User: What surface does this minibinder cover on its target, a four helix bundle protein from the unclassified Parcubacteria group?

Target: MPYNQKYSNNYFPKKPVKTFQDLEIYQKALEASVAVANNLMKKEKTEKDEQEAEAAELIRHNMLPCALGLPHLIAEAHSYRFGAGTDCLVLLEKVMVNCNKMVVYIEQVRDICQIGLEHEFFEELIKKYLYIRRKTLNLQRVWKKYIEHPDVPLQKLPLR

Starting binder, 63 residues: SAEEELDELLFRFVGASEDEEKEILIEMMRLVKRHPEFEEEVMLYLESAADSEDFIEDVYRAA

This is the structural model for those sequences.
């Protein structure tokens, strides 16, 4: 069965986002986490440089929870978007911070770990996290606008 | 209302794929030409999507 159902039989304007799975930032973060788990966790150390091997292991150990956690943070932020206060905005801020952390981890893996991946792989993955970050900022701006307008029902705005 | 038009464009924009963003930004800029008070807000989104000054000029020109 297809995972993504955005291509149902709608033939005109896109429907409003109905669940967190419809958010592109969620879809991209999930894809990126799979790419990290499948490609960047492999042990490529040599016995000639134990200090480099220790650094690589530390990077991977910290990187994987960050990558895997990012789709969870997005889903959590979406769940709170109709709640009182600004919890969803704080969670989106954490998403953006973690995107920046992922860029740093990926650059460290590229430059330290001597994984046999092409430079383009790292560039494309970095671009994906930077894309998630900018889309998250824009989503945060839109949600903030309507959370801070008490004369506009918040639940009405996201459904339009 | 003009504010409702902007809101609908903003929701379309944040839900859009990368390939769709430029067209929606052009629509937003057309709204700015009719309602200049929205320009500062729309520029936040235009600048976030732009990879160059040429992108920004293209949006202004197409609007």
């Amino acid at each position: 069965m297809p995972y993504n159902q955005k291509y149902s039989n709608n033939y005109f304007p896109k429907k409003p986002v109905k669940t967190f799975q419809d958010l592109e930032i969620y879809q991209k973060a999930l894809e990126a986490s799979v790419a990290v788990a499948n490609n960047l966790m492999k042990k490529e150390k040599t016995e000639k440089d134990e200090q480099e091997a220790e650094a690589a292991e530390l990077i991977r150990h910290n990187m994987l929870p960050c990558a895997l956690g990012l789709p969870h943070l997005i889903a959590e932020a979406h769940s709170y978007r109709f709640g009182a206060g600004t919890d969803c905005l704080v969670l989106l801020e954490k998403v953006m911070v973690n995107c920046n952390k992922m860029v740093v981890y990926i650059e460290q893996v590229r430059d330290i770990c001597q994984i046999g991946l092409e430079h383009e792989f790292f560039e494309e993955l970095i671009k994906k996290y930077l894309y998630i970050r900018r889309k998250t900022l824009n989503l945060q701006r839109v949600w903030k606008k309507y959370i801070e307008h008490p004369d506009v029902p918040l639940q009405k705005l996201p459904l339009r | 209302s003009a504010e409702e038009e902007l809101d609908e464009l903003l929701f379309r924009f944040v839900g859009a794929s990368e390939d769709e963003e430029k067209e929606i930004l052009i629509e937003m800029m057309r709204l700015v030409k009719r309602h200049p008070e929205f320009e500062e807000e729309v520029m936040l989104y235009l600048e976030s999507a732009a990879d160059s000054e040429d992108f920004i000029e293209d949006v202004y020109r197409a609007a």

Model: It covers a helical face running from target Tyr131 to Tyr146. There the positive Arg134, Lys135, Arg141 and Lys145 lie around polar Asn138 and nonpolar Leu139 and Val142. All structures here are computed, and each outcome is judged from the modelled interface, with nothing measured. Substitutions always name binder residues, and the partners they touch belong to the target.

User: What do p.Asp7Leu and p.Gly15Asn do together?

Model: Both sit in helix 1. Asp7 forms a salt bridge with target Lys145 and both hydrogen-bonds to and rests against Tyr146, while Gly15 has no lasting partner. The pair is predicted to improve binding and becomes the template, the best design so far, on which the next mutant is built and judged. Leu7 lies against Lys145 and Val152, Asn15 grazes Leu23, and binder Leu10 gains Val142 and Lys145. Added nonpolar contact or replacing a flexible glycine could be responsible.

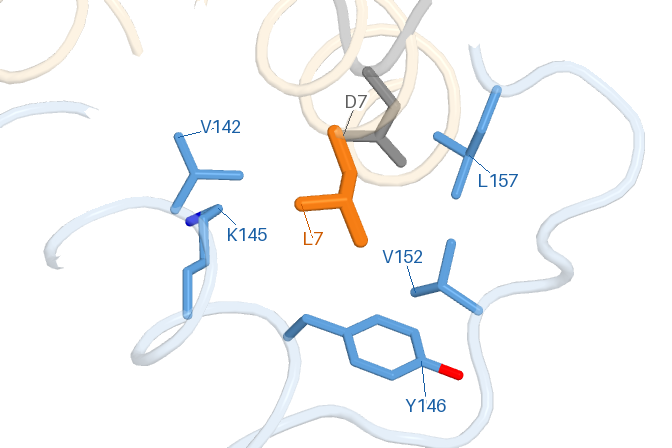
The p.Asp7Leu site near Lys145, Tyr146 and Val152, with the old side chain gray, the new one orange and target residues blue. Each close-up shows one of several predicted models, with close polar atoms joined by dashes; the description keeps to bonds found in a majority of the models.

User: How about p.Asn15Met, p.Ser48Asp and p.Ala49Asp?

Model: Asn15 grazes target Leu23; in helix 3, Ser48 hydrogen-bonds to Asn138 and Ala49 just reaches Arg134. This mutant is computed to be strongly unfavorable, so the template stays. Met15 meets Leu23 and Pro158, and Asp48 and Asp49 form salt bridges with Arg141 and Arg134, respectively. These gains may not repay losing the bond to Asn138 and binder Phe11's contact with Tyr146.

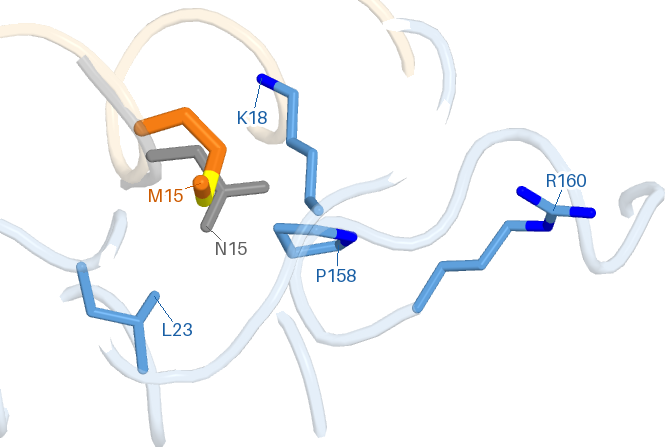
The p.Asn15Met site with target Leu23 and Pro158.

User: What happens with p.Arg12Asp?

Model: Arg12, in helix 1, leans on target Pro158. The substitution is predicted to be helpful and joins the template. Asp12 nestles against target Tyr11 and Lys14, hydrogen-bonding to the former and to the latter's backbone. Binder Leu9 also reaches Tyr11, and Asn15 now bonds to the backbone of target Asp22 and Glu24. Removing a positive charge near Lys14 may matter more than the aspartate's own bonds.

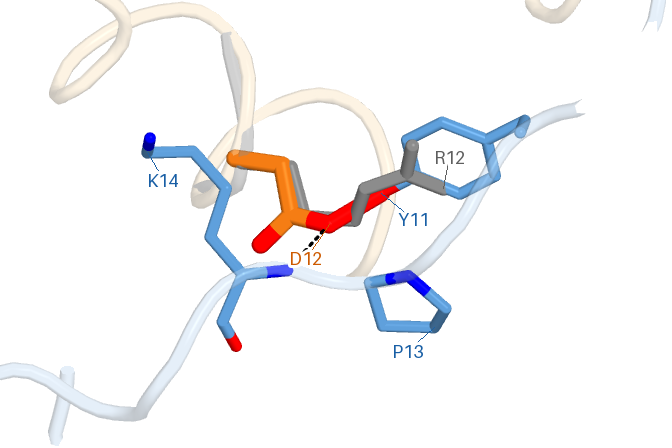
The p.Arg12Asp site with target Tyr11, Pro13 and Lys14, the old binder laid onto the new pose.

User: And p.Glu18Val?

Model: Glu18, in helix 2, rests on target Tyr131, bonds to it through its own backbone, and pairs with Arg134. Valine is predicted to be harmless, but is not adopted. It keeps both kinds of contact with Tyr131, and binder Asp12 gains a salt bridge to Arg160. The glutamate's charge therefore seems dispensable.

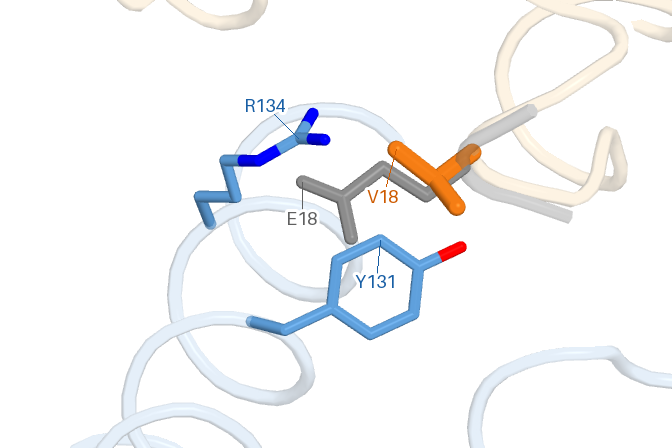
The p.Glu18Val site with target Tyr131 and Arg134.

User: What of p.Leu7Asp, p.Glu23Arg and p.Leu44Trp?

Model: Leu7 lies against target Lys145, Glu23 in helix 2 brushes Asn10, and Leu44 in helix 3 now only skims Arg141. The combination is computed to be favorable, and all three enter the template. Asp7 recovers its original contacts with Lys145 and Tyr146, Arg23 has no regular partner, and Trp44 spreads over Leu137, Asn138 and Arg141. Binder Phe13 and Glu21 gain packing against Asn138 and Lys135, while Leu9's contact and Asp12's bond with target Tyr11 disappear. The broad indole plausibly covers this face better than leucine, though its share is not isolated.

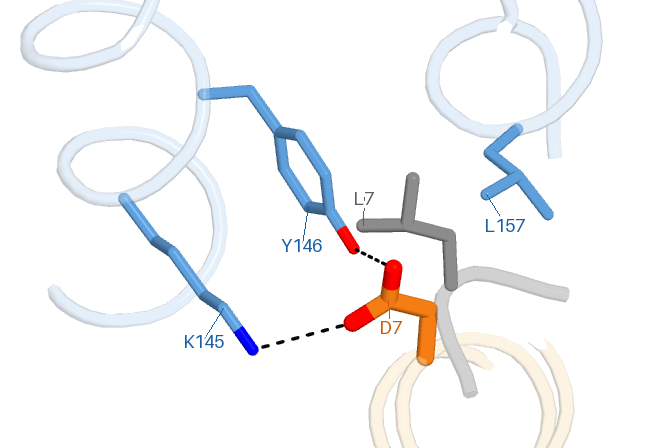
The p.Leu7Asp site with target Lys145, Tyr146 and Leu157.

User: What does p.Ile24Lys do?

Model: Ile24, in helix 2, has no persistent contact with the target. Lysine is predicted to impair binding and is dropped. It finds no partner either, while binder Asn15 loses contact with Val17 and Asp12 pairs with Arg160. The contacts give no clear explanation; perhaps isoleucine supports the binder's own fold.

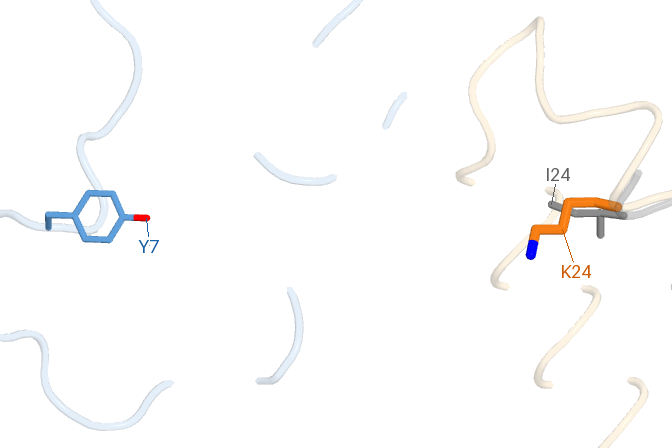
The p.Ile24Lys site with target Tyr7.

User: How do p.Phe11Trp and p.Val14Tyr fare?

Model: From helix 1, Phe11 touches target Val142, Tyr146, Leu157 and Arg160, and Val14 sits against Asn138, Leu139 and Val142. The pair is predicted to be harmful, leaving the template unchanged. Both new rings reach Trp143, and Tyr14 hydrogen-bonds to it, but Trp11 gives up Tyr146, Leu157 and Arg160. The extra bulk probably disturbs an already close fit.

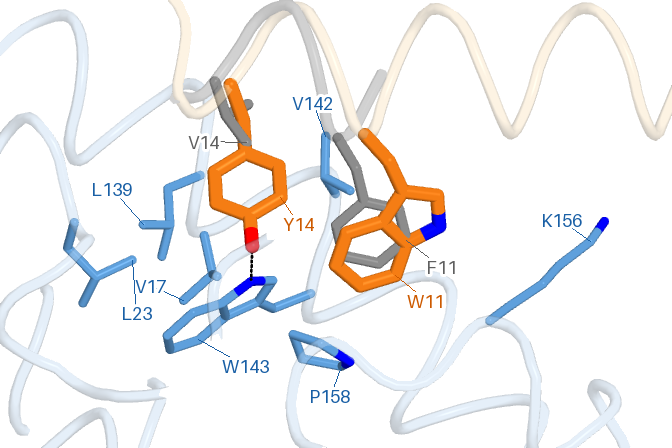
The p.Val14Tyr and p.Phe11Trp sites with target Leu139, Val142 and Trp143.

User: And p.Glu21Tyr?

Model: Glu21, in helix 2, forms salt bridges with target Arg134 and Lys135. Replacing it is predicted to impair binding severely, so glutamate stays. Tyr21 hardly reaches either partner, and the binder shifts, with Phe11 leaving Val142 and Tyr146, and Val14 leaving Asn138. This suggests that the charge pairing holds the wider interface in register.

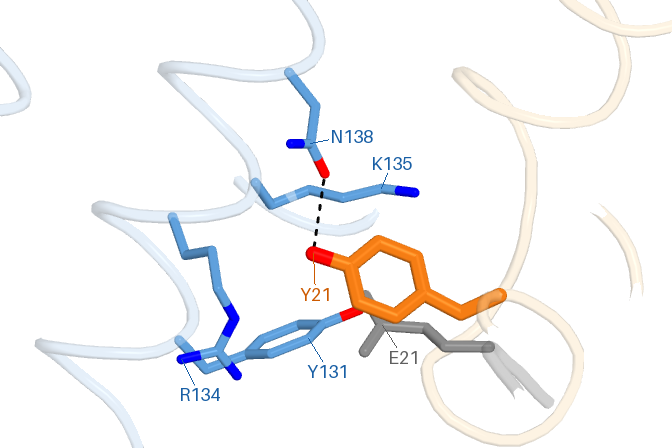
The p.Glu21Tyr site with target Arg134 and Lys135.

User: What about p.Glu18Asp?

Model: In this template, Glu18 has its packing and backbone bond with target Tyr131. The shorter acid is computed to be unfavorable and is not kept. Asp18 retains those contacts and even adds a salt bridge to Arg134, so the contacts do not explain the result. Aspartate's lower preference for helices is one possibility.

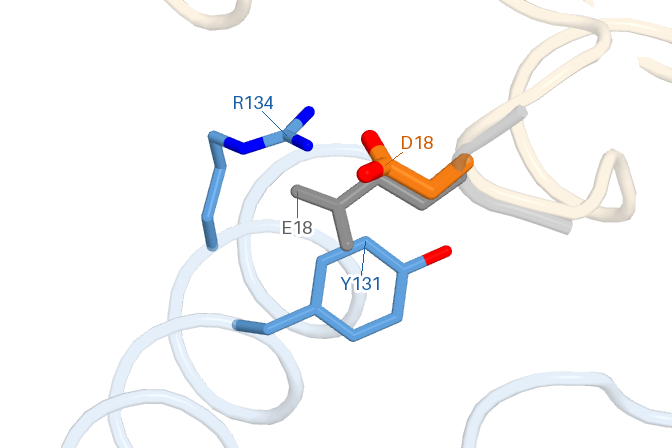
The p.Glu18Asp site with target Tyr131 and Arg134.

User: How does the same exchange go in p.Glu4Asp?

Model: Glu4, early in helix 1, has no stable target partner. Binding is predicted to stay about the same, and the template stands. Asp4 is equally unengaged, which probably explains the tolerance, although binder Asn15 slips off Val17.

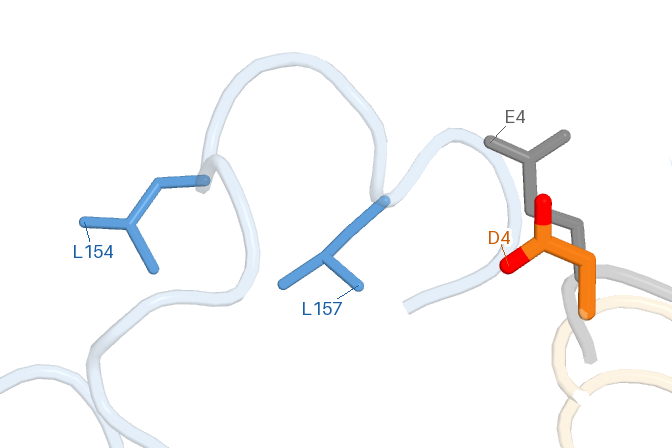
The p.Glu4Asp site with target Leu154 and Leu157.

User: What follows from p.Phe13Gln, p.Glu41Gln and p.Trp44Asp?

Model: Phe13, in helix 1, rests on target Asn138 and bonds through its backbone to Lys135. In helix 3, Glu41 pairs with Lys145, and Trp44 covers Leu137, Asn138 and Arg141. The mutant is predicted to be very harmful and is discarded. Gln13 keeps the backbone bond and hydrogen-bonds to Asn138, but Gln41 disengages, Asp44 merely brushes Arg141, and the binder moves. Losing aromatic cover and a salt bridge together is the likely cost.

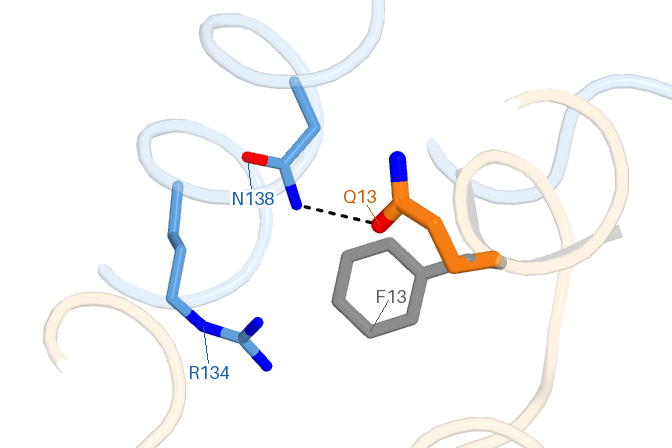
The p.Phe13Gln site with target Arg134 and Asn138.

User: And p.Asp12Leu?

Model: Asp12 has no dependable target contact in the current template. Leucine is computed to be neutral, so aspartate remains. Leu12 settles against target Phe12. That fits the idea that the earlier gain here comes mainly from removing arginine.

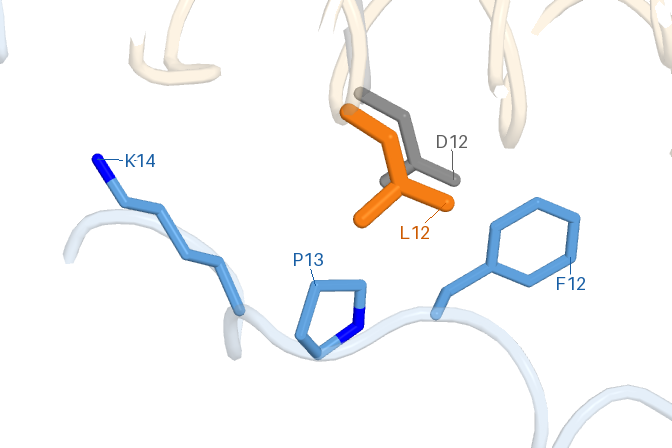
The p.Asp12Leu site with target Phe12, Pro13 and Lys14.

User: What about p.Phe11Met with p.Ala16Arg?

Model: Phe11 contacts target Val142, Tyr146, Leu157 and Arg160, while the backbone of Ala16, in the loop after helix 1, bonds to Tyr131 and Lys135. Together they are predicted to impair binding greatly, and neither is kept. Met11 only skims Val142, Pro158 and Arg160. Arg16 keeps its backbone bonds and adds a bond to the backbone of target Phe12, but lies against positive Lys14. Lost ring packing and charge repulsion could both contribute.

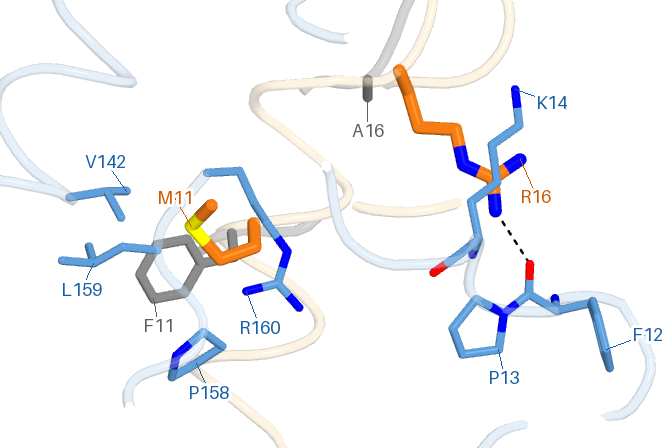
The p.Ala16Arg and p.Phe11Met sites with target Phe12, Lys14, Val142 and Arg160.

User: How do p.Val14Lys, p.Asn15Phe and p.Ala16Gly turn out?

Model: Val14 sits on target Asn138, Leu139 and Val142. Asn15 touches Val17 and bonds to the backbone of Asp22 and Glu24, and Ala16 bonds to Tyr131 and Lys135. This set is computed to be highly unfavorable, and the template holds. The binder cannot be placed reliably, so its new contacts are unknown. A charge on a nonpolar patch, lost amide bonds and a looser loop are all possible causes.

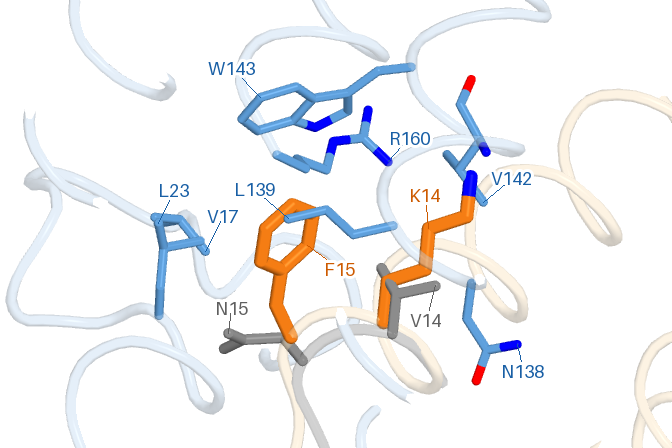
The p.Val14Lys and p.Asn15Phe sites laid onto the earlier design's pose, with target Val17, Leu139 and Val142.

User: What does p.Ser17Asp do?

Model: Ser17, in the same loop, lightly touches target Glu24 and Tyr131. The substitution is predicted to be harmless, though it is not carried forward. Asp17 makes the same glancing contacts, and binder Asp12 pairs with Arg160. A small side chain here seems to contribute little.

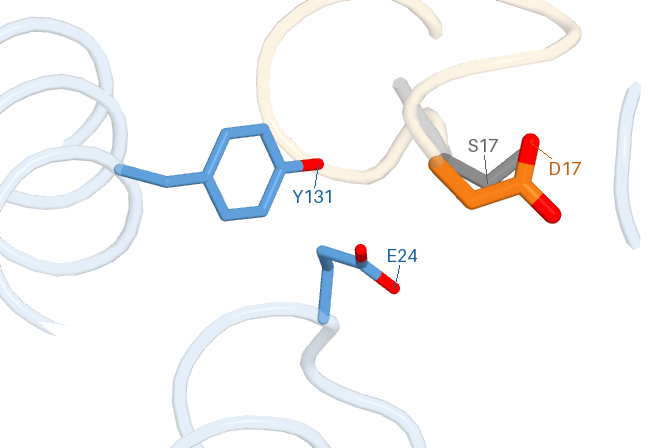
The p.Ser17Asp site with target Glu24 and Tyr131.

User: And p.Asn15Arg with p.Ala49Trp?

Model: Asn15 engages target Val17 and the backbone of Asp22 and Glu24, while Ala49 grazes Arg134. The pair is predicted to be severely harmful and is set aside. No trustworthy arrangement of the complex emerges. Arginine may be too long to reproduce asparagine's bonds, or tryptophan may crowd Arg134.

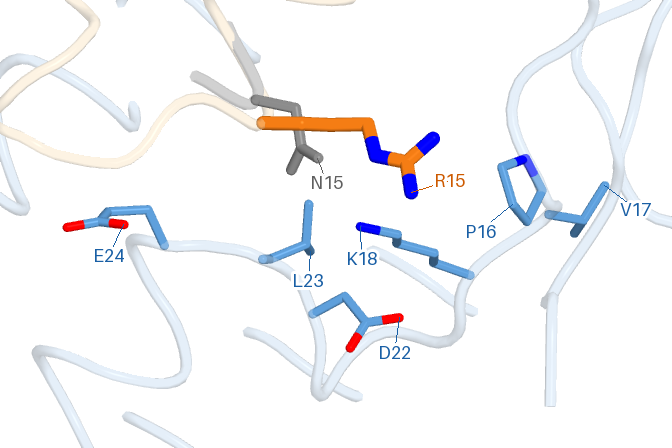
The p.Asn15Arg site with target Val17, Asp22 and Glu24.

User: What about p.Glu18Phe with p.Arg23Val?

Model: Glu18 holds target Tyr131 by packing and a backbone bond, and Arg23 has no fixed partner. Predicted binding is essentially unchanged, and so the template stays. Phe18 keeps the same hold, Val23 meets target Tyr11, and binder Asp12 engages Tyr11, Pro13 and Lys14. Position 18 may accept such different shapes because its hydrogen bond uses the backbone.

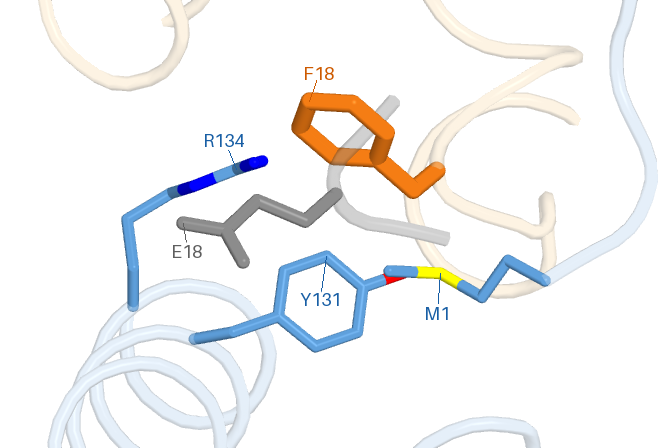
The p.Glu18Phe site with target Tyr131 and Arg134.

User: How do p.Ser17Arg and p.Ser48Glu compare?

Model: Ser17 brushes target Glu24 and Tyr131, and Ser48 rests on Arg134 while hydrogen-bonding to Asn138. This mutant is computed to be unfavorable and is not retained. Arg17 approaches the like charge of Lys28, and Glu48 only grazes Arg134, Leu137 and Asn138. Binder Phe13 and Trp44 also lose Asn138. Either repulsion or a disrupted fit around that asparagine could account for it.

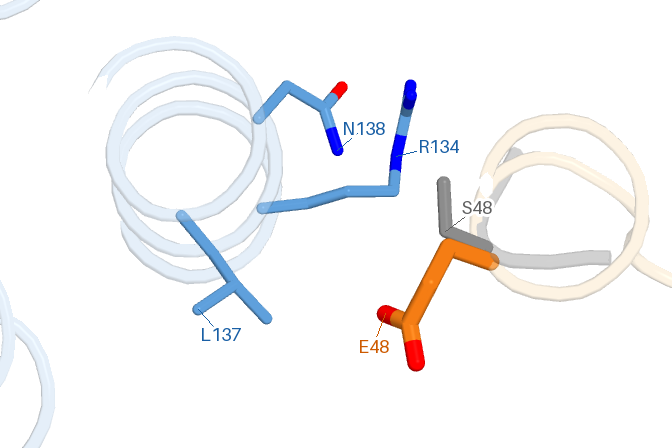
The p.Ser48Glu site with target Arg134, Leu137 and Asn138.

User: What happens with p.Asn15Gly, p.Arg23Glu and p.Trp44Leu?

Model: Asn15 holds target Val17, Asp22 and Glu24, Arg23 is unengaged, and Trp44 spans Leu137, Asn138 and Arg141. Restoring these starting residues is predicted to impair binding sharply, so the template stands. Gly15 just reaches Arg160, Glu23 has no partner, Leu44 keeps only Arg141, and the binder shifts. The lost asparagine bonds and tryptophan packing are likely causes, though their effects cannot be separated.

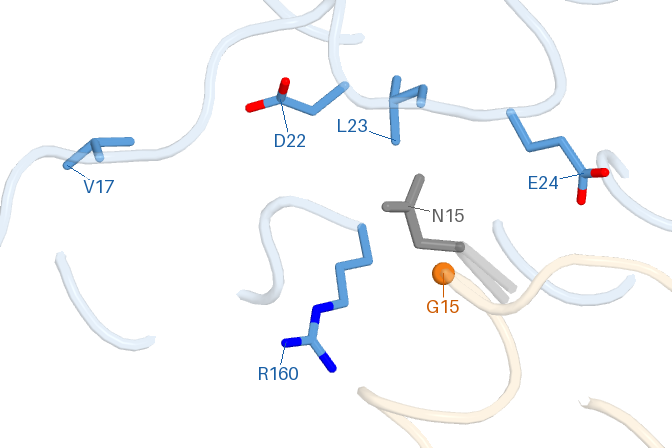
The p.Asn15Gly site with target Val17, Asp22, Glu24 and Arg160.

User: Which design is best overall?

Model: It is the template carrying p.Arg12Asp, p.Gly15Asn, p.Glu23Arg and p.Leu44Trp, with Asp7 restored. It is predicted to bind far better than the start, and its interface is modelled with confidence.

Final binder: SAEEELDELLFDFVNASEDEEKRILIEMMRLVKRHPEFEEEVMWYLESAADSEDFIEDVYRAA

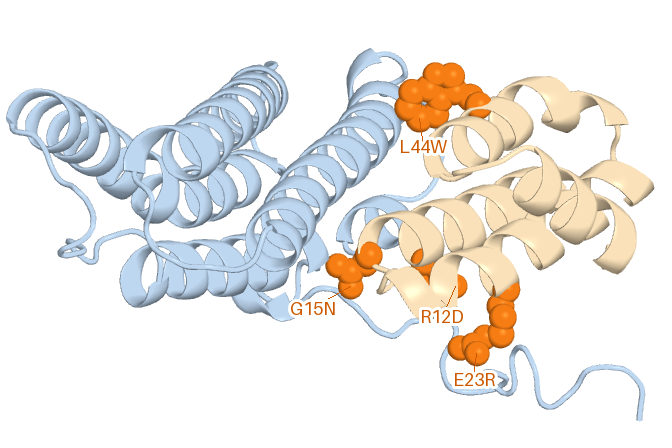
The whole final complex, with the target pale blue, the binder pale orange and side chains that differ from the start as orange spheres.

User: What does this target want from a binder?

Model: The predictions favor close packing flanked by well-placed acids. Binder Phe11 and Val14 cover the patch around target Val142, while Phe13, Trp44 and Tyr45 surround Asn138, the latter two also covering Arg141. Binder Glu21 pairs with Arg134 and Lys135 and has the clearest individual support, and Asp7 and Glu41 pair with Lys145.

They also favor compact residues for hydrogen bonding: binder Asn15 to the backbone of target Asp22 and Glu24, Ser48 to Asn138, and Ala16, through its backbone, to Tyr131 and Lys135. Binder position 12 accepts aspartate or leucine, and position 18 tolerates glutamate, valine or phenylalanine better than aspartate.

They disfavor tyrosine at binder position 21, lysine at 24 and arginine at 12. Combined mutants also caution against positive residues at 14 through 17, extra bulk at 11 and 14, smaller residues at 44 and acids at 48. Even on this positive face, an added salt bridge does not by itself mean better predicted binding.